The target is MORN repeat-containing protein 4 from Podoplea.

Target sequence: MEEQLELGKSYEKVVTLKKKHGKCGSYTHNDGSLFIGDFDENGVKSGMGHLEVPNGSTYDGQFQKGLPNGVGIMRFPDSSRYEGEFMQGWFHGHGVFQTIGGMKFEGEFRGGRIWGNGLLTFNDGKVGSEGYFQDSRFSRDGVAKDDIKKSRKIANFARRICNETSYDVGNGWKTEEQEQNEAIEVGADI

Starting binder: MSEEDLSPEERVQRAFKRIIVTLIKNFRSVGLLDEEKHEKIVEYFRREMEKYSPELAEEFLREMEE

Computed backbone of the complex, before any changes:
């Protein structure tokens, strides 16, 4: 257990890094990336975490073997986002992808590609396609209700687990991140 | 091909590119994007991808032409 990564020079060592049980810490990479979250006994990212990369992208969610794996939320610098399942750093499983400007896909992903059943809509609810997509192409009309429902459930779950594990990610970052300061951390809650 | 060697960040960047291509092409094909809107949206995302790398933006444009 002494193999945990260097607790970062994060000025927030006293921050409310909170988890029910297990190891939690922060780590600042040489390239400027910041991770706040859980580590396994070998010091590898595992469990819940928050990752910021220098280009402005962030990930909140589950990690396994150092990579996004399980359920989480990826946010891009332009405010596009993916909420759903991840496998080893790829969007994989059911999820919801939404762009700034209102294009939204709800359905199945494999290896970072739209693949499987789903629904593509525009910001006012106009429907692009519903049915089966293969290798990022719409293949045929079909009923995707079950996959849409699963994708919405997974996205809601992603938001819930990320809210339950919120971290103070910055000491001066201004945007609409007021919630991390409003939530009295449940750091004593185990 | 060499996706096994991609860093986590590169995997996400490629996924972003691929998904955006899919979304734009589908809306174009079903008539929800006229030519002017299509060109604006393509240019918007080309610029966003160029922030990651010129190579990603070039790949995006190439795939949009397929």

All structures and effects on binding here are estimates from computation, not measured results.

## Round 1: A15Y and Y52V

What A15Y and Y52V produce together is much weaker predicted binding than the baseline, the best design so far, which stays as the starting binder. In that design, Ala15 of helix 1 sits against the target's Phe91 and Gly112, and Tyr52 of helix 2 rests on the target's Asn55 and Pro77. The variant cannot be placed reliably. Tyrosine may overfill the space at 15, or valine may fall short at 52.

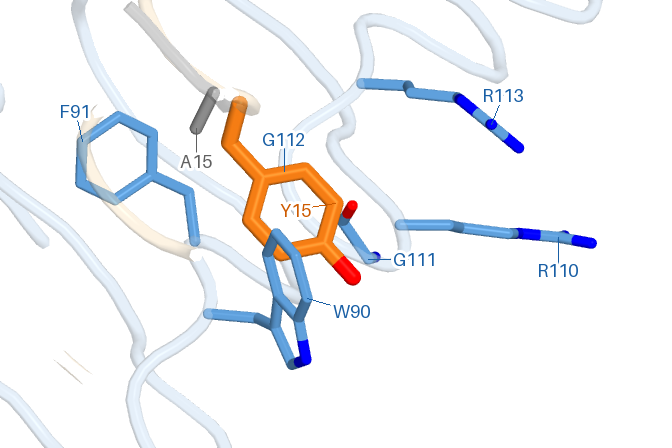
A15Y, overlaid on the earlier pose near target Phe91 and Gly112, with the old side chain gray, the new one orange and target residues blue. Dashes in these pictures mark polar contacts in a single prediction; the text goes by what most predictions agree on, which may be fewer bonds.

## Round 2: R11P

With R11P, the binder likely ranks far below the baseline, and the change is dropped. The binder's Arg11 lies against the target's Trp90 and hydrogen-bonds to the backbone of Gln88. No dependable pose emerges with proline, which lacks both the reach and the hydrogen-bond donors of arginine and may also distort helix 1.

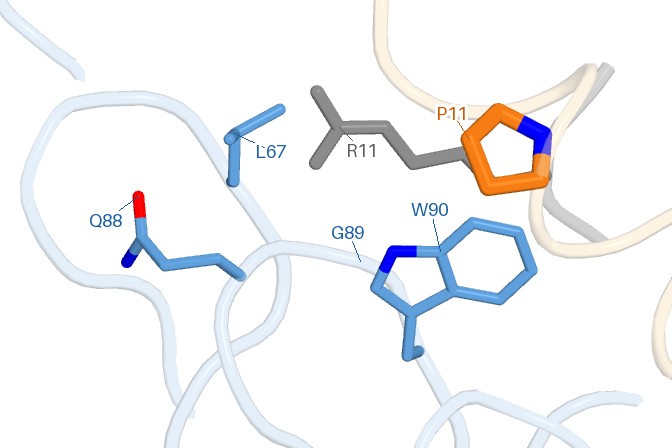
R11P, overlaid on the earlier pose beside target Gln88 and Trp90.

## Round 3: A15R

Think of A15R as a large predicted downgrade to binding, so Ala15 stays. The model finds no convincing way to dock the variant. With this change isolated, the likely explanation is that the spot against the target's Phe91 and Gly112 fits a methyl group but not a long, charged chain. Crowding could account for tyrosine's result here too.

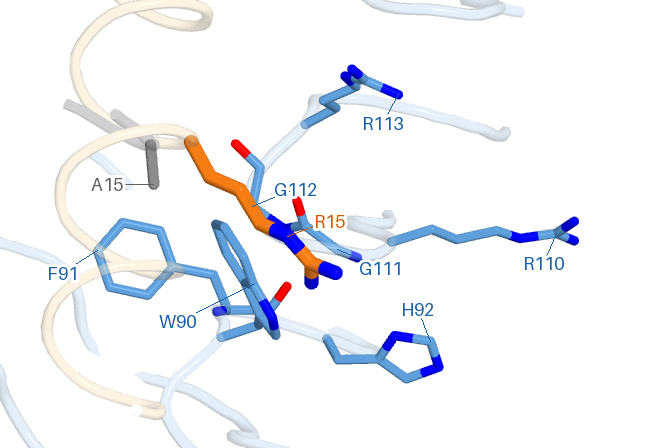
A15R, overlaid on the earlier pose among target Phe91, Gly112 and Arg113.

## Round 4: P8V and L23W

The P8V/L23W mutant should bind the target less avidly than the baseline and is set aside. Binder position 8 trades the target's Leu67 for Leu51 and Pro68. Trp23 keeps Leu23's contacts with target Met103 and Leu120 but loses Phe97. The binder's Ile24 and Val30 also lose their packing, and Glu3 its salt bridge. The bulky indole may be nudging helix 1 out of place, though valine's share is unknown.

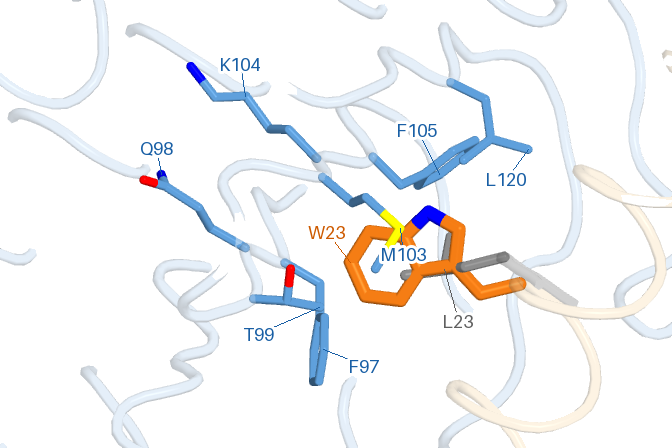
L23W among target Phe97, Met103 and Leu120.

## Round 5: F16I and F27M

F16I with F27M produces far weaker predicted binding, and the baseline holds. Both changes remove rings from helix 1: Phe16 lies against the target's Phe76 and Phe97, while Phe27 spans its Met103, Leu120, Thr121, Phe122 and Gly128. The variant's position on the target is uncertain. Both replacements are hydrophobic, so ring shape may matter at one or both sites.

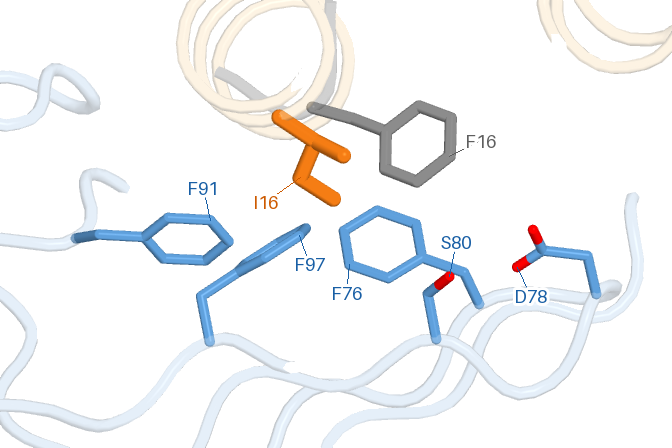
F16I, overlaid on the earlier pose near target Phe76 and Phe97.

## Round 6: Y44V and E48D

With Y44V and E48D, the binder likely falls well below the baseline, and neither is kept. In helix 2, Tyr44 normally touches the target's Ile100, and Glu48 lies against the like-charged Asp78. The variant docks differently: Val44 grazes target Arg113, while Asp48 hydrogen-bonds to Ser136 and meets another acid, Asp135. The shorter side chains may undermine the original arrangement, but the new contacts do not show how.

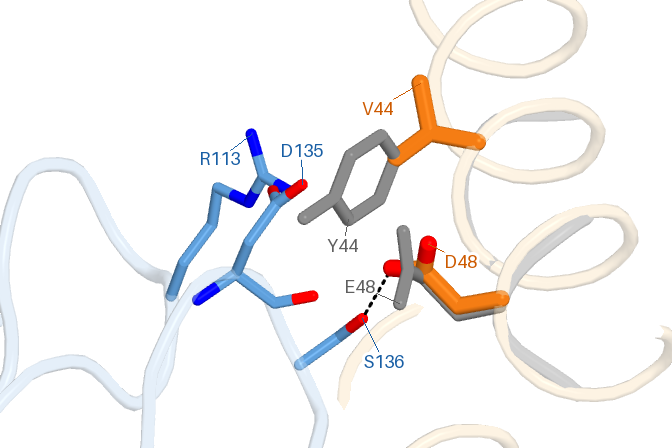
E48D and Y44V near target Arg113, Asp135 and Ser136, with the old binder overlaid on the new pose.

## Round 7: Q13K and E66R

Q13K with E66R amounts to a major predicted downgrade and is discarded. The binder's Gln13 only brushes the target's Asn55, and its terminal Glu66 only brushes Arg137, yet the variant has no trustworthy pose. Both changes add positive charge, but such faint contacts do not explain so large a loss.

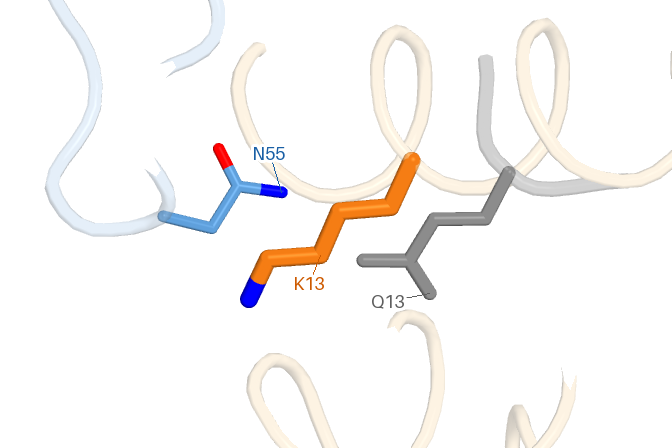
Q13K beside target Asn55.

## Round 8: R11K and F27Q

The R11K/F27Q mutant should bind far less avidly than the baseline, which remains in place. Its docking is unresolved. Lysine preserves the charge at binder position 11 but lacks the flat guanidinium group, which may suit the target's Trp90 and Gln88 backbone. Glutamine puts a polar amide where Phe27 covers the target's hydrophobic Met103, Leu120 and Phe122. Either could be costly.

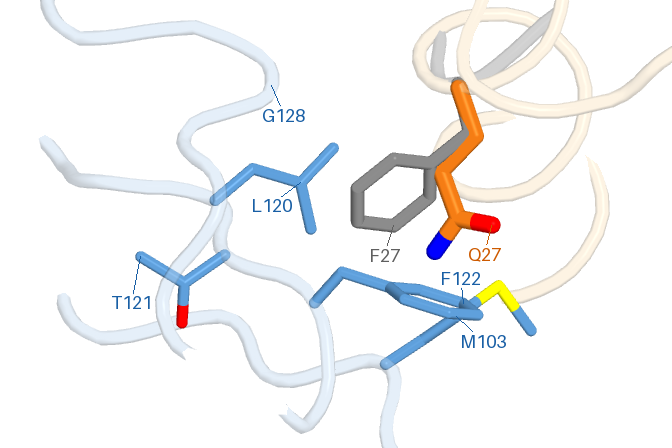
F27Q, overlaid on the earlier pose among target Met103, Leu120 and Phe122.

## Round 9: E3D and F27L

What E3D and F27L yield is much weaker computed binding, so both are dropped. Glu3, in the binder's opening loop, touches the target's Trp90 and forms a salt bridge with Arg113. Aspartate has less reach, and leucine covers less surface than Phe27. No reliable complex is predicted. Methionine, glutamine and leucine at 27 all accompany large losses, which suggests the ring matters, although each comes with another change.

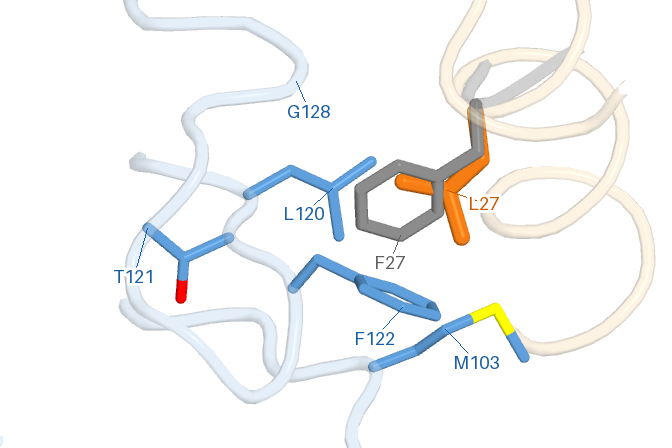
F27L, overlaid on the earlier pose near target Met103, Leu120 and Phe122.

## Round 10: R11D and Y52N

With R11D and Y52N, the binder likely ranks far beneath the baseline, which is unchanged. The model cannot settle on a placement. Aspartate at binder position 11 reverses the charge and cannot donate arginine's hydrogen bond to the target's Gln88 backbone. Asparagine at 52 offers less surface to target Asn55 and Pro77. Given the loss with R11P alone, position 11 is a reasonable suspect.

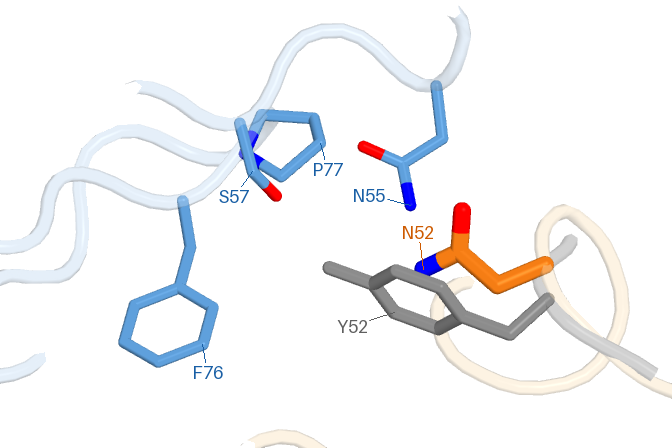
Y52N, overlaid on the earlier pose beside target Asn55 and Pro77.

## Round 11: I19W

Think of I19W as a steep downgrade in predicted binding, leaving Ile19 in place. This helix 1 residue nestles among the target's Phe91, Phe97, Phe109 and Ile114, and with tryptophan there is no credible pose. The pocket is rich in aromatics, but it probably has room only for a compact side chain.

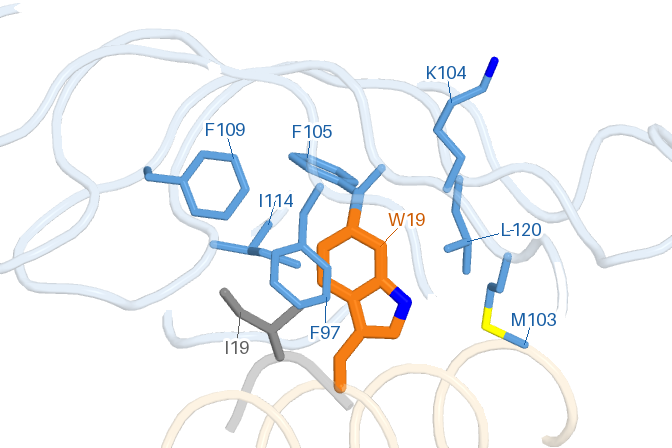
I19W among target Phe97, Phe109 and Ile114.

## Round 12: E3I and E48R

The E3I/E48R mutant should bind less avidly than the baseline and is not carried forward. The binder's Ile3 still touches target Trp90 but cannot pair with Arg113. Arg48 removes the like-charge clash with target Asp78, yet lies against it without forming a salt bridge. The binder's Leu32 and Leu33 gain target Phe122, while its Ile24, Tyr44 and Phe45 lose contacts with Met103, Ile100 and Thr99, respectively. This shift in packing may outweigh any benefit from charge.

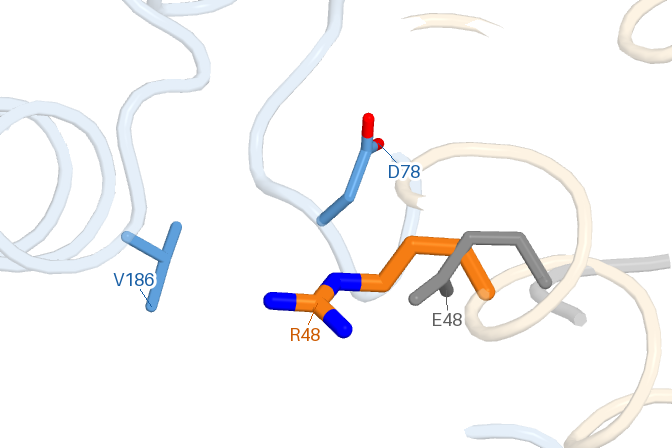
E48R with target Asp78 and Val186.

## Round 13: N26W and E66K

N26W with E66K gives much weaker predicted binding, and the baseline stands. The binder's Asn26 touches the target's Leu120 and hydrogen-bonds to Ser129, whereas Glu66 hardly meets the target. The variant's pose is left in doubt. Tryptophan may crowd a small polar site, but both substitutions tried at 66 reverse its charge and accompany large losses, so that position cannot be cleared.

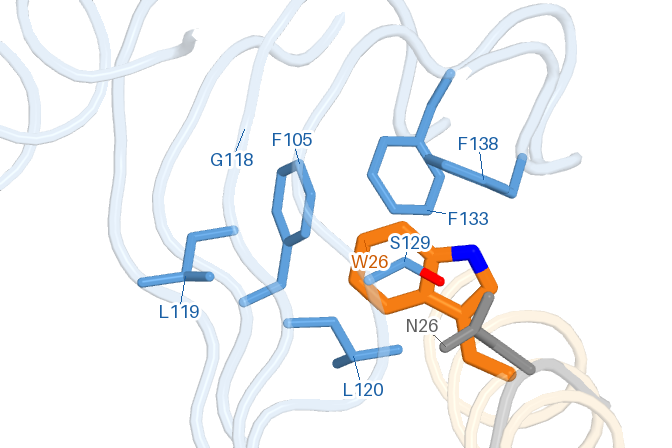
N26W, overlaid on the earlier pose near target Leu120, Ser129 and Phe133.

## Round 14: F16Y and V30L

With F16Y and V30L, the binder likely ranks far above the baseline, and this variant becomes the new baseline. Tyr16 keeps a ring against the target's Phe76, gives up Phe97, and gains packing and a hydrogen bond with Asp78. Position 30 moves from target Gly128 to Phe138. The hydroxyl plausibly suits the polar edge of an aromatic patch, and leucine adds hydrophobic reach, but the credit cannot be divided.

Elsewhere, the binder's Arg18 gains a hydrogen bond to the target's Gly111 backbone, and Thr22 shifts from target Ser136 to Asp135. Glu3 loses its salt bridge, which thus appears dispensable.

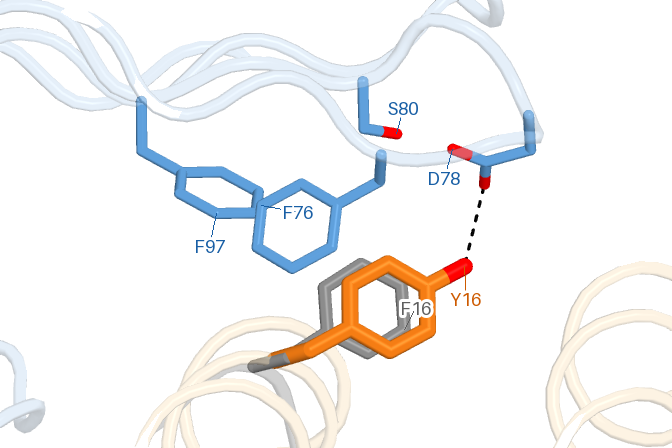
F16Y among target Phe76, Asp78, Ser80 and Phe97.

## Round 15: S29K

Think of S29K as a predicted upgrade to binding, and it joins the baseline. The binder's Ser29 has no consistent target contact, and Lys29 only skims the target's Ser139. Nearby, the binder's Thr22 gains hydrogen bonds to target Asp135 and the Ser136 backbone, while Asn26 loses one to the Asp135 backbone and Leu30 leaves Phe138. The benefit may be indirect, perhaps because lysine favors a helix more than serine does.

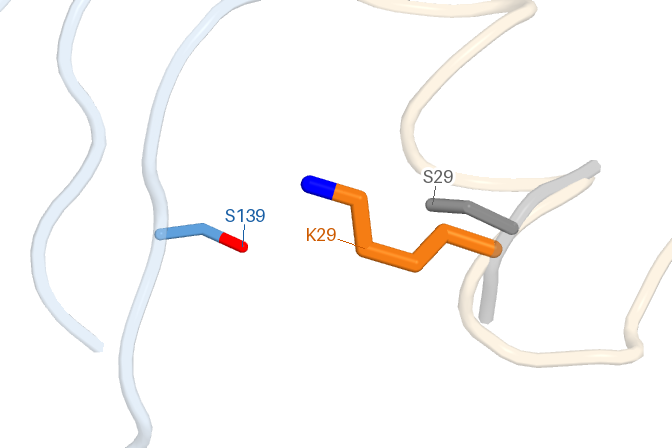
S29K beside target Ser139.

## Round 16: Y52M

The Y52M mutant should bind about as avidly as the baseline, so Tyr52 is retained. Methionine rests on the same target residues, Asn55 and Pro77, while the binder's Glu9 exchanges a hydrogen bond to Asn55 for contact with Val53. Neither ring nor hydroxyl seems necessary at 52. Length may matter, though the shorter valine and asparagine were each tested alongside another suspect change.

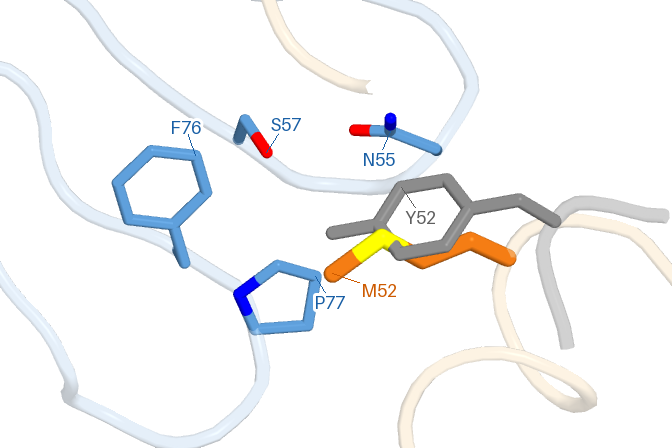
Y52M next to target Asn55 and Pro77.

## Round 17: P8L and F45Y

What P8L and F45Y produce is tighter predicted binding, and both enter the baseline. Leu8, at the start of helix 1, reaches the target's Pro68 and Gly89 instead of Leu67. Tyr45 in helix 2 keeps target Met103 but loses Thr99. The binder's Glu9 moves away from the like-charged target Asp31 and lies against Val53 and Asn55, giving up its hydrogen bond to the latter. Leucine may seat this end of the helix better, but neither change is isolated.

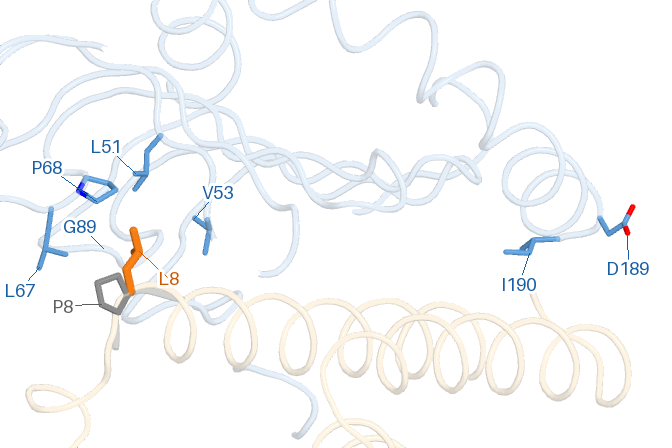
P8L among target Leu67, Pro68 and Gly89.

## Round 18: L8F

With L8F, the binder likely ranks alongside the baseline, and Leu8 stays. Phenylalanine retains the target's Pro68 and Gly89 and adds Leu51, Val53, Tyr59 and Met74, while the binder's Glu9 regains its hydrogen bond to target Asn55. The site seems to have room for a ring, but the contacts do not explain why the extra packing brings no gain.

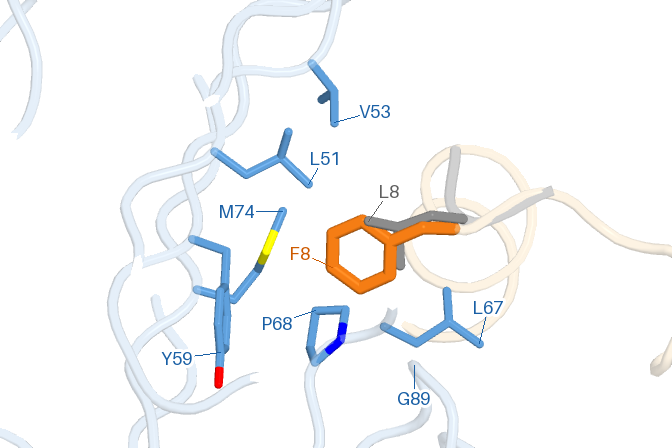
L8F among target Leu51, Val53, Tyr59, Pro68 and Met74.

## The resulting design

The best design overall comes from round 17 and carries P8L, F16Y, S29K, V30L and F45Y. It is predicted to bind far better than the starting binder, with a confidently modelled interface.

Final binder: MSEEDLSLEERVQRAYKRIIVTLIKNFRKLGLLDEEKHEKIVEYYRREMEKYSPELAEEFLREMEE

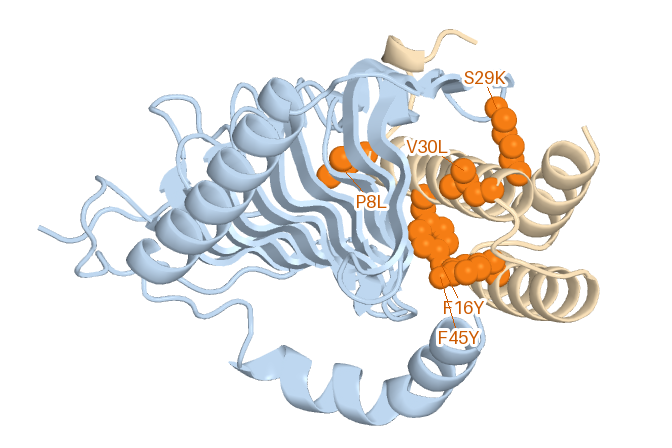
The whole final complex, with the target pale blue, the binder pale orange and the side chains that differ from the start as orange spheres.

## What this target wants

The predictions favor a helix laid along the target's hydrophobic strands, with side chains matched closely to the available space. Binder position 15 calls for a small residue against target Phe91 and Gly112. Positions 19 and 23 suit compact aliphatic side chains near target Phe97 and Ile114, and position 27 appears to want phenylalanine over target Met103, Leu120 and Phe122. At 16, the favored design has tyrosine, whose ring meets target Phe76 and whose hydroxyl can bond to Asp78.

Polar contacts border this core. The binder's Arg11 engages target Trp90 and the Gln88 backbone, Thr22 bonds to target Asp135 and Ser136, and Asn26 and Lys29 bond to target Ser139 in the final model. There is more freedom at binder position 8, where leucine and phenylalanine do equally well, and at 52, where methionine matches tyrosine. Leu30 and Tyr45 belong to improved variants, but their individual worth is unknown.

The predictions argue most directly against proline at 11, arginine at 15 and tryptophan at 19. Paired changes also suggest avoiding other replacements of Arg11, tryptophan at 23 or 26, loss of the ring at 16 or 27, and shortening 44 and 48 together.